# Design review: a nanobody against a DUF424 domain-containing protein

The target was a small DUF424 domain-containing protein. Its binding site was formed by several strands, the neighbouring loops and an aromatic patch on a helix.

Target sequence: MTDDEGTDAPADSGLLLTERETEEGLLVSVCDENVLGETFEDGELSLAVTEEFYGGDPASAETVVASLARCDTANLVGSTAVEIAIDQGFVDEANVLDIDGTRHAQLLWM

Starting nanobody: QVQLQESGGGLVQAGGSLRLSCTTSGFLSFNDALSWFRQAPGEEREFVGEISSLDILTRYADSVKGRFTISRDNAKNTFYLQMNSLKTEDTAVYYCARGRGYDVEVRLSLYDPWGQGTQVTVSS

The predicted pose of the binder on its target:
């Protein structure tokens, strides 16, 4: 199946984005679409990528970068989501968790 | 301003079970970690386990893995430490604490506030 949606179909990016206003500011959640609903376990760690927290709207990498740049805090799961944040300098790779073949990072702009 | 209060400590025989409660008040951010620590006499406070505010990430110290479980009841603003197969070395004051996000490694300075503590004594 070749590309049939054109250039404005954010689902091809494979990223889901949620923005939430909280008492402590803007909370952004980003995940790779293919990890939504999965649970990853590695040793003592268990990460559940719940639809309640990560079930956002498809978004382009550009939109994700813009949201991360203006958020107060963020959570990211998945290789694509985390690599975007590393490439932009938002996340230091040394602070990324590797869990059962996926990656998780937090941003705390405080 | 989050406030935390532990309850449920007491005396229990080795091999037994006990459930501790930590009641939270005030607003919890999605990134908050809700954690249990313990401190035996003459020792430093040690990590027991934690859960994120929305049950997204959990982790446990090796010494309690498979025996202790953290859970939440959002309707009661309470999270729990279920302790099974208790051993005399589990005797300690148990504290709940809130972390603002969490680090790759557990660092005590990242937790505020703390509860007052509840004593658990495991007899042989």
């Amino acid at each position: 199946m070749t590309d049939d949606e054109g250039t404005d179909a954010p689902a091809d990016s494979g990223l889901l984005l949620t923005e939430r206003e909280t008492e402590e500011g803007l909370l952004v959640s980003v995940c790779d679409e293919n990890v939504l609903g999965e649970t990853f376990e590695d040793g003592e760690l268990s990460l559940a990528v719940t639809e309640e927290f990560y079930g956002g709207d498809p978004a382009s990498a550009e939109t994700v970068v813009a949201s991360l740049a203006r958020c107060d805090t963020a959570n990211l799961v998945g290789s694509t989501a985390v690599e975007i944040a590393i490439d932009q300098g938002f996340v230091d790779e040394a602070n990324v968790l590797d869990i059962d073949g996926t990656r998780h990072a937090q941003l705390l702009w405080m | 301003q989050v406030q935390l209060q532990e309850s449920g400590g007491g005396l229990v025989q080795a091999g037994g079970s006990l459930r501790l409660s930590c009641t939270t008040s005030g607003f919890l951010s999605f990134n908050d970690a809700l954690s249990w620590f313990r401190q035996a006499p003459g020792e430093e406070r040690e990590f027991v386990g934690e859960i994120s505010s929305l049950d997204i990430l959990t982790r446990y110290a090796d010494s309690v893995k498979g025996r202790f479980t953290i859970s939440r009841d959002n309707a009661k603003n309470t999270f729990y430490l279920q302790m099974n197969s208790l051993k005399t070395e589990d005797t300690a004051v148990y504290y709940c604490a809130r972390g603002r996000g969490y680090d790759v490694e557990v660092r005590l300075s990242l937790y505020d506030p703390w509860g007052q503590g509840t004593q658990v004594t495991v007899s042989s």

All structures and effects on binding described here were computed rather than measured. Residues are numbered sequentially along each chain, not by an antibody scheme.

At the start, the binder's CDR1 loop lay near target Glu23, Leu27 and Thr73. CDR2 ran along the target strand from Leu45 to Ala48 and reached helical Phe53 and Tyr54, while CDR3 met target Asn95, Leu97 and Gln106. Each step was made on, and compared with, the current lead, meaning the best design up to that point.

## Step 1: leucine 57 to serine

Predicted binding fell after the swap of leucine 57 to serine in CDR2. The leucine had rested against target Leu47, and the variant could not be placed reliably on the target. Serine was probably too small and polar to cover that hydrophobic strand, and the starting design stayed the lead.

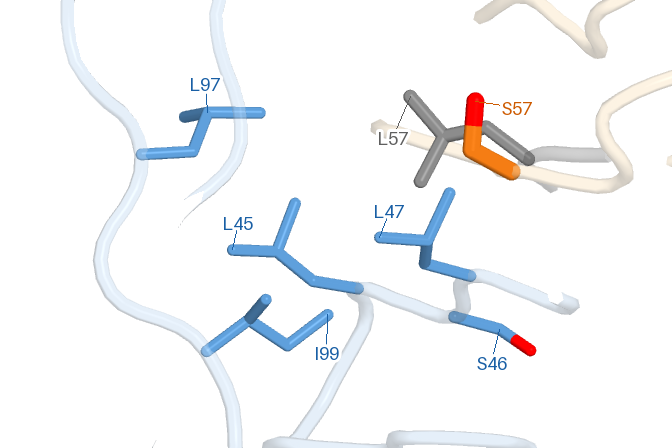
Leucine 57 to serine near target Leu45, Leu47 and Leu97, with the old side chain gray, the new one orange and target residues blue. Only one of the repeated predictions is pictured each time, with dashes for its possible hydrogen bonds; some don't hold up in repeat predictions, and the text doesn't count them.

## Step 2: glycine 101 to leucine

Glycine 101 to leucine, in CDR3, was predicted to be detrimental. The glycine had only grazed target Gln106 and Leu108, and no dependable pose emerged with leucine. Crowding or lost backbone freedom may have been responsible.

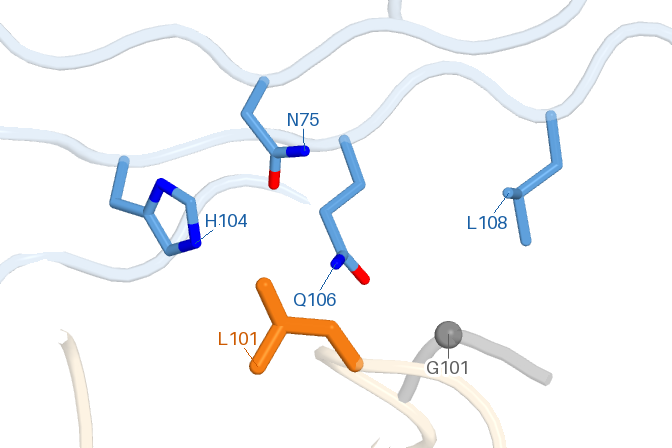
Glycine 101 to leucine, overlaid on the earlier design's pose, near target Gln106 and Leu108.

## Step 3: phenylalanine 27 to histidine and threonine 58 to tyrosine

Swapping phenylalanine 27 to histidine and threonine 58 to tyrosine decreased the expected affinity. In CDR1, Phe27 had leaned on target Glu23, and in CDR2, Thr58 had made a backbone hydrogen bond with target Ser46. The variant's placement was uncertain, and neither swap could be blamed alone.

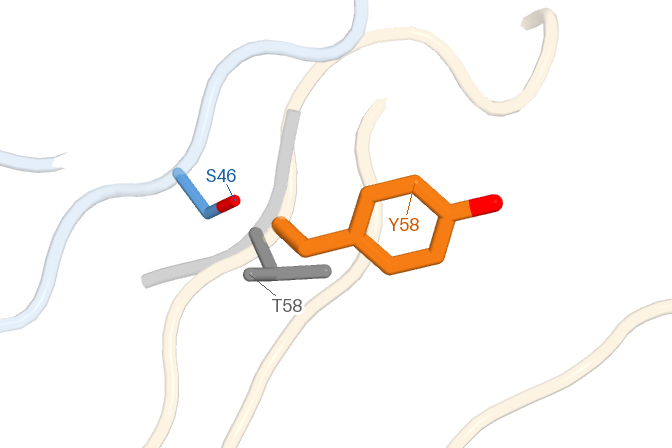
Threonine 58 to tyrosine beside target Ser46.

## Step 4: arginine 59 to methionine

Modelled binding was reduced after arginine 59 to methionine in CDR2. The arginine had lain against target Leu45, and the variant found no convincing pose. Methionine keeps a long chain but drops the charge, which may have mattered near target Glu44.

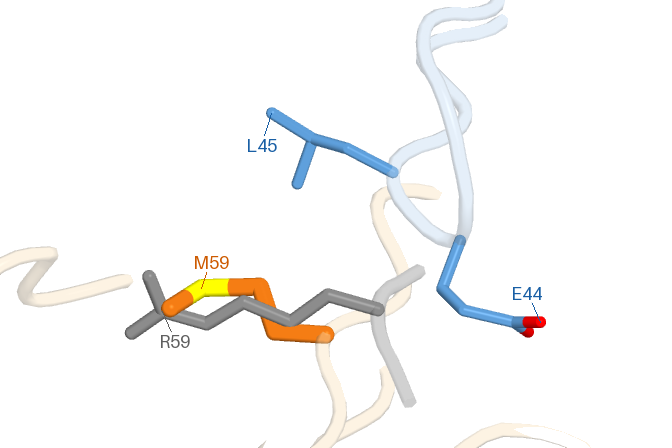
Arginine 59 to methionine beside target Glu44 and Leu45.

## Step 5: tyrosine 102 to phenylalanine

Tyrosine 102 to phenylalanine, in CDR3, was predicted to be highly beneficial, and the variant became the current lead. The residue kept its backbone hydrogen bond to target Gln106, though its packing against target Leu97 and Gln106 dropped away. Elsewhere, binder Asp55 gained contact with target Phe53 and a hydrogen bond to target Tyr54. Removing the hydroxyl may have suited the leucine-rich surroundings and let the binder settle differently, but the local contacts did not explain so large a gain.

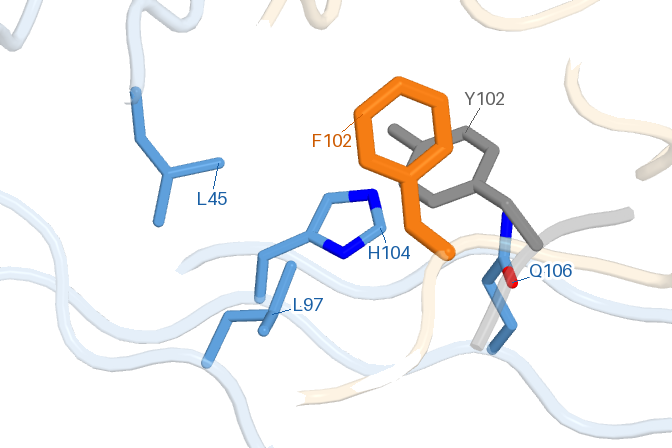
Tyrosine 102 to phenylalanine among target Leu45, Leu97, His104 and Gln106.

## Step 6: valine 104 to proline

Changing valine 104 to proline in CDR3 sharply decreased the computed affinity. The valine had sat against target Asn95, and the proline variant had no trustworthy pose. Proline restricts the backbone and may have distorted the loop.

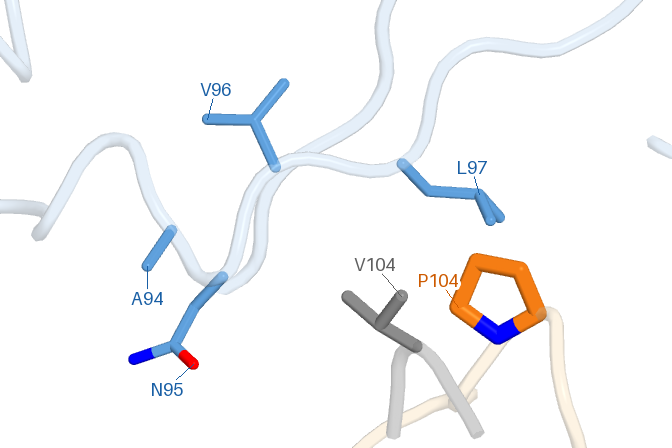
Valine 104 to proline near target Asn95 and Leu97.

## Step 7: leucine 28 to asparagine

Predicted binding dropped steeply after leucine 28 to asparagine in CDR1. Both side chains merely brushed target Glu24, but binder Asn31 lost its hydrogen bond to target Asn75 and its packing against target Gln106. The leucine may therefore have helped shape the loop for its neighbours.

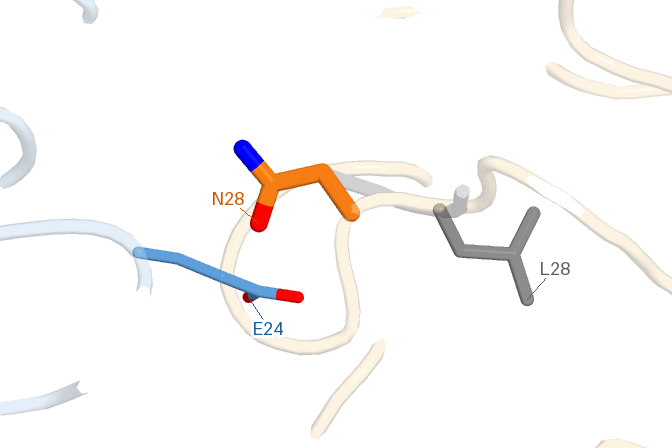
Leucine 28 to asparagine near target Glu24.

## Step 8: asparagine 31 to aspartate

Asparagine 31 to aspartate, in CDR1, was computed to be strongly detrimental. Asparagine had hydrogen-bonded to target Thr73, Asn75 and Gln106, whereas aspartate kept only the Asn75 bond and touched target Leu108. An amide can both donate and accept hydrogen bonds, so a carboxylate that only accepts was probably a poor fit for this polar patch.

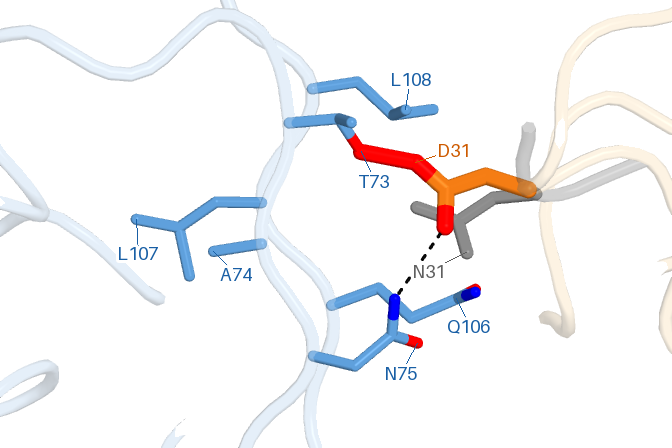
Asparagine 31 to aspartate among target Thr73, Asn75, Gln106 and Leu108.

## Step 9: threonine 58 to histidine

Swapping threonine 58 to histidine in CDR2 greatly lowered the expected affinity. The backbone bond with target Ser46 survived, but binder Asp55 lost its hold on target Phe53 and Tyr54. Threonine's branched side chain favors an extended backbone, and it may have kept this loop aligned.

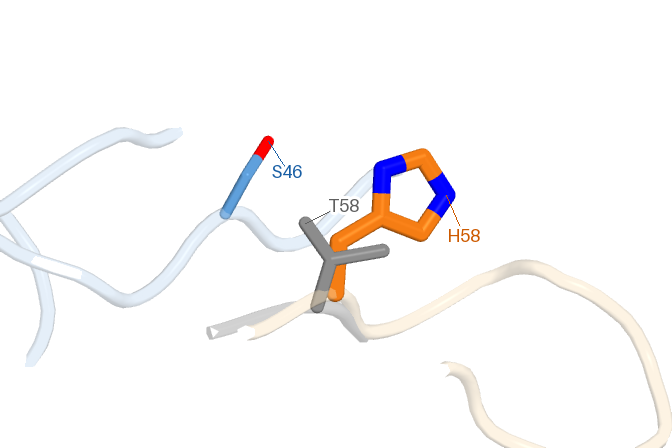
Threonine 58 to histidine beside target Ser46.

## Step 10: arginine 100 to phenylalanine

Modelled binding was much reduced after arginine 100 to phenylalanine in CDR3. The arginine had formed a salt bridge with target Glu24 in the starting design, but in the current lead it only skimmed target Leu108. Phenylalanine found no lasting contact, and binder Asn31 lost its hydrogen bond to target Gln106. The penalty appeared to be indirect.

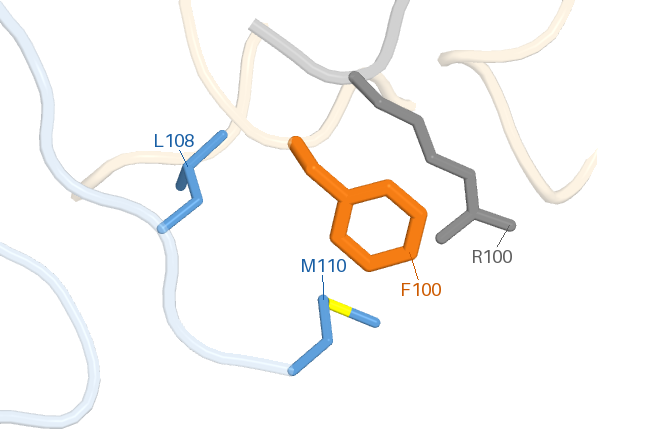
Arginine 100 to phenylalanine near target Leu108 and Met110.

## Step 11: aspartate 55 to glycine

The prediction for aspartate 55 to glycine, in CDR2, was strongly unfavorable. Aspartate had nestled against target Phe53 and Tyr54 and hydrogen-bonded to target Tyr54, Asn75 and His104. Glycine held none of these contacts, which suggested that the carboxylate had anchored the loop among hydrogen-bond donors.

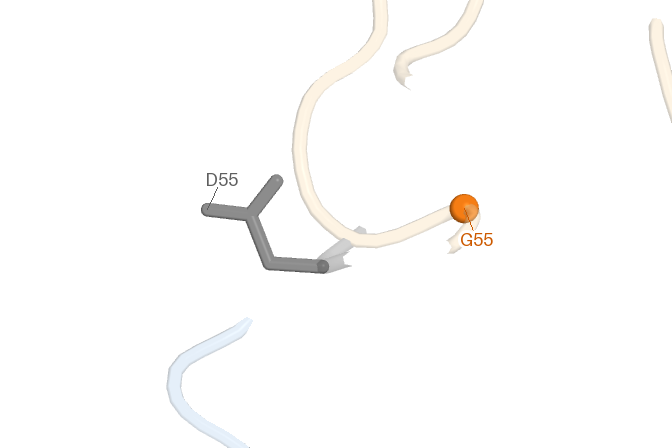
Aspartate 55 to glycine, with the old binder overlaid on the new pose and no target residue near enough to draw.

## Step 12: valine 104 to tryptophan

Changing valine 104 to tryptophan in CDR3 greatly decreased the predicted affinity. Valine had fitted against target Asn95, while the variant could not be positioned with confidence. Taken with the proline result, this suggested a need for a compact side chain on an unconstrained backbone.

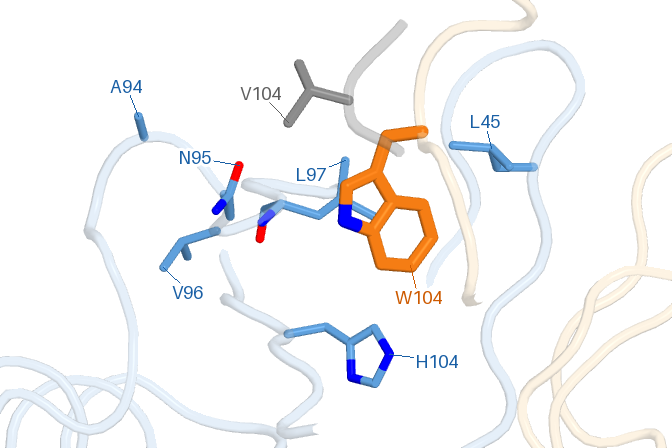
Valine 104 to tryptophan near target Leu45, Asn95 and Leu97.

## Step 13: arginine 59 to valine

Computed binding fell sharply after arginine 59 to valine in CDR2. Valine still touched target Glu44 and Leu45, but binder Phe102 lost its backbone bond to target Gln106, and binder Val104 left target Asn95. Since methionine had also fared worse, arginine's combination of reach and charge probably mattered.

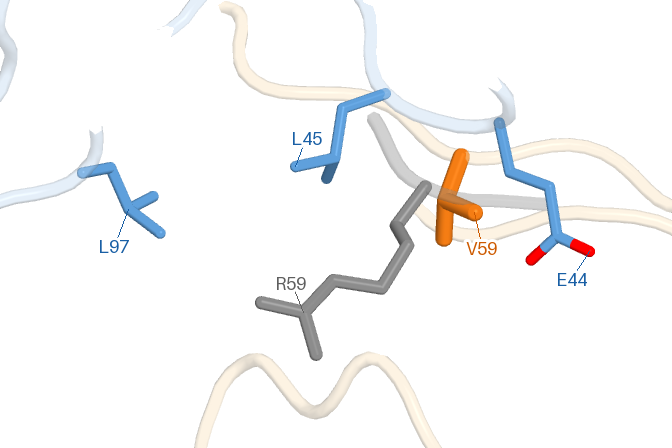
Arginine 59 to valine near target Glu44, Leu45 and Leu97.

## Step 14: phenylalanine 30 to asparagine

Phenylalanine 30 to asparagine, in CDR1, was predicted to be beneficial and joined Phe102 in the current lead. The ring had lain across target Thr22, Leu27 and Thr73. Asparagine still rested on the latter two, while adding hydrogen bonds to both threonines and a backbone bond to target Glu24. Next door, binder Asn31 exchanged some of its bonds and reached the backbone of target Leu107. A small amide apparently satisfied hydroxyls that the ring could only cover.

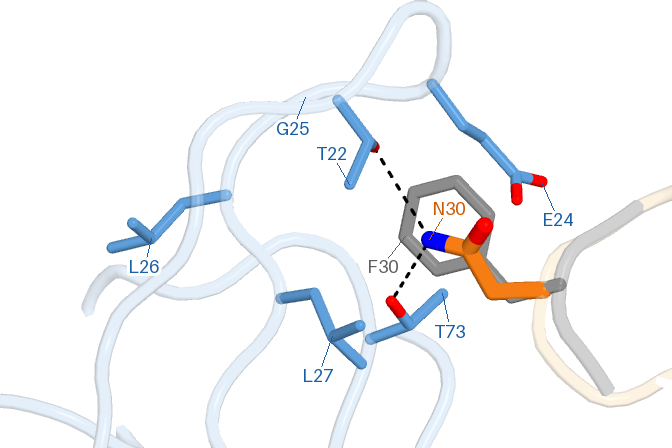
Phenylalanine 30 to asparagine among target Thr22, Glu24, Leu27 and Thr73.

## Step 15: leucine 57 to phenylalanine

Swapping leucine 57 to phenylalanine in CDR2 cut the modelled affinity severely. Leucine had contacted target Leu47 and His104, and the ring spread over target Leu45, Leu47, Leu97 and Ile99. However, hydrogen bonds from binder Asn31 to target Gln106 and Leu107 disappeared, as did that from binder Asp55 to target His104. The added bulk probably pushed these polar partners apart.

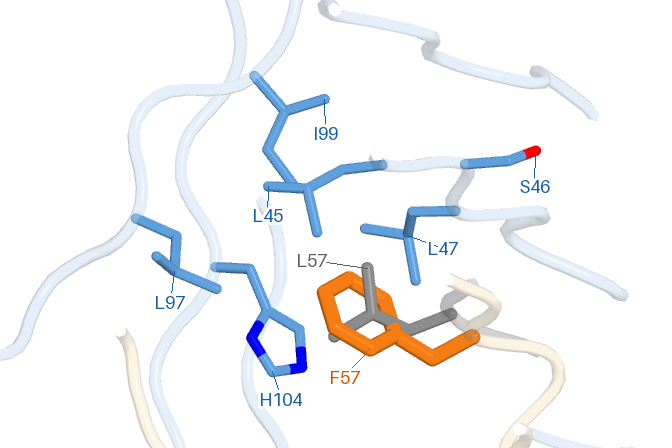
Leucine 57 to phenylalanine among target Leu45, Leu47, Leu97 and Ile99.

## Step 16: asparagine 30 to tyrosine and leucine 54 to phenylalanine

Expected binding was far weaker after asparagine 30 to tyrosine in CDR1 together with leucine 54 to phenylalanine in CDR2. Tyrosine touched target Thr22 and Leu27 but lacked asparagine's hydrogen bonds, while binder residue 54 stayed against target Phe53. The missing bonds were a plausible cause, although the two swaps were not separated.

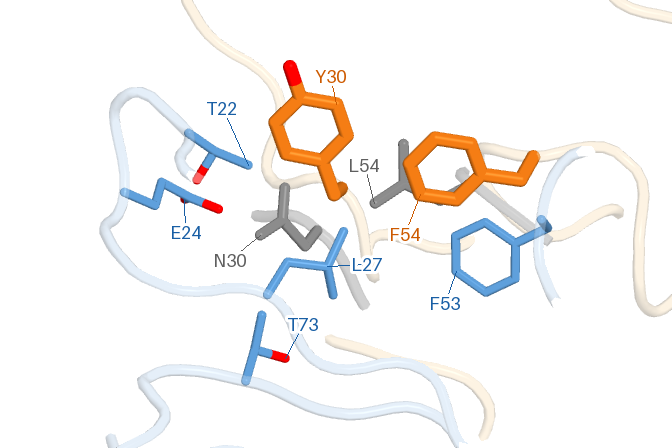
Asparagine 30 to tyrosine and leucine 54 to phenylalanine near target Thr22, Leu27, Phe53 and Thr73.

## Step 17: arginine 100 to leucine

Arginine 100 to leucine, in CDR3, was predicted to make little difference, so the current lead kept its arginine. Neither residue held a steady contact with the target, though binder Asn31 lost its bond to target Asn75. The charge seemed dispensable in this lead, and the contacts left unclear why phenylalanine had cost so much earlier.

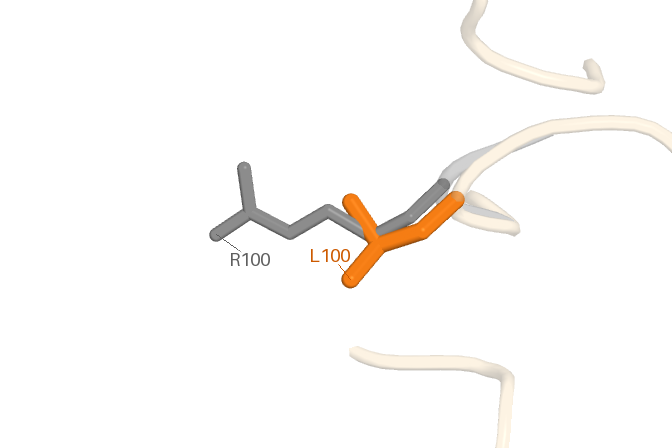
Arginine 100 to leucine, with no target residue near enough to draw.

## Step 18: aspartate 55 to glutamate and glycine 101 to arginine

Introducing aspartate 55 to glutamate with glycine 101 to arginine increased the predicted affinity, and both swaps entered the current lead. In CDR2, glutamate kept the hydrogen bonds to target Tyr54 and His104 and regained one to target Asn75, perhaps through its longer reach. In CDR3, arginine lay against target Asn95, whereas glycine had scarcely reached target Gln106. Either swap, or both, could have supplied the gain.

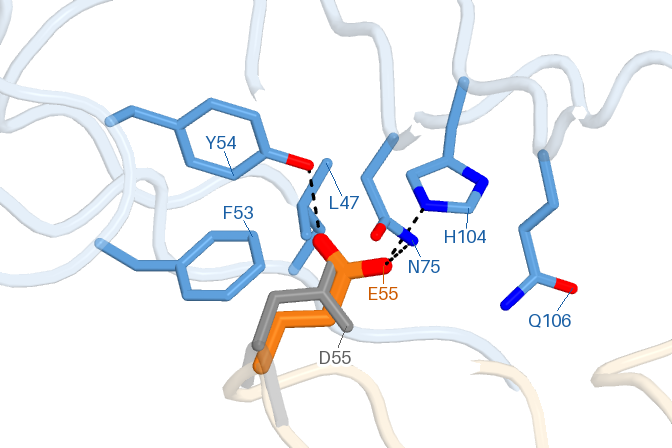
Aspartate 55 to glutamate among target Phe53, Tyr54, Asn75 and His104.

## Step 19: glutamate 55 to glycine and arginine 101 to glycine

Computed binding was greatly reduced after glutamate 55 to glycine and arginine 101 to glycine. Binder residue 55 lost its bonds to target Tyr54, Asn75 and His104, and binder residue 101 no longer met target Asn95. This agreed with the earlier glycine swap at position 55, but did not isolate the arginine's contribution.

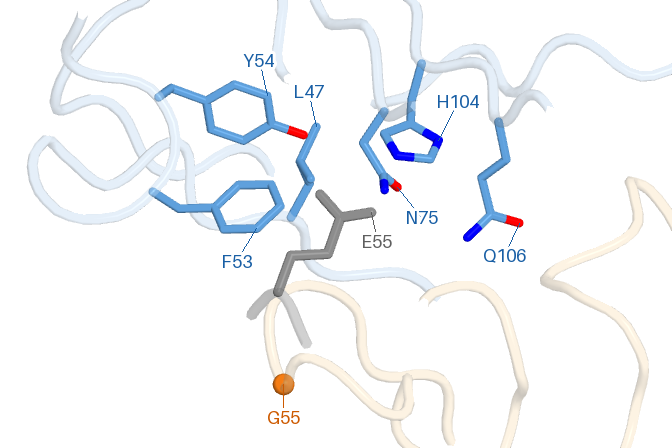
Glutamate 55 to glycine near target Phe53, Tyr54, Asn75 and His104.

## The resulting design

The best design was the lead from step 18, predicted to bind far better than the start. It carried phenylalanine 30 to asparagine, aspartate 55 to glutamate, glycine 101 to arginine and tyrosine 102 to phenylalanine.

Final sequence: QVQLQESGGGLVQAGGSLRLSCTTSGFLSNNDALSWFRQAPGEEREFVGEISSLEILTRYADSVKGRFTISRDNAKNTFYLQMNSLKTEDTAVYYCARGRRFDVEVRLSLYDPWGQGTQVTVSS

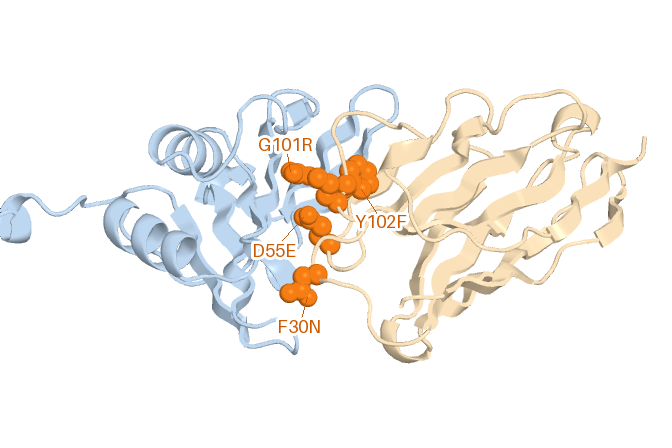
The final complex, with the target pale blue, the binder pale orange and the side chains that differ from the start as orange spheres.

## What this target wants from a binder

In CDR2, the predictions favored an acidic side chain at binder position 55, facing target Tyr54, Asn75 and His104. Beside it, binder Ile56, Thr58 and framework Tyr60 paired backbone to backbone with target Ala48, Ser46 and Glu44. Along that stretch, the binder did best with a medium-sized hydrophobic leucine at 57, threonine at 58 and a long, charged arginine at 59.

In CDR1, they favored neutral amides at positions 30 and 31, facing the polar surface around target Thr22, Thr73 and Gln106, with binder Leu28 retained. In CDR3, they favored phenylalanine at 102, which ended up against target Leu45 and Leu97, and a compact valine at 104. Binder Arg101 was supported only in combination with Glu55, and position 100 tolerated leucine.

The predictions argued against stripping the side chain from binder position 55, making 31 acidic, shrinking 57 to serine, or placing leucine at 101 or proline at 104. They also disfavored aromatic rings at binder positions 57, 58, 100 and 104. At 57, wider hydrophobic contact came with lost hydrogen bonds and much weaker predicted binding, so extra bulk is best avoided where it disturbs the polar contacts of CDR1 and CDR2.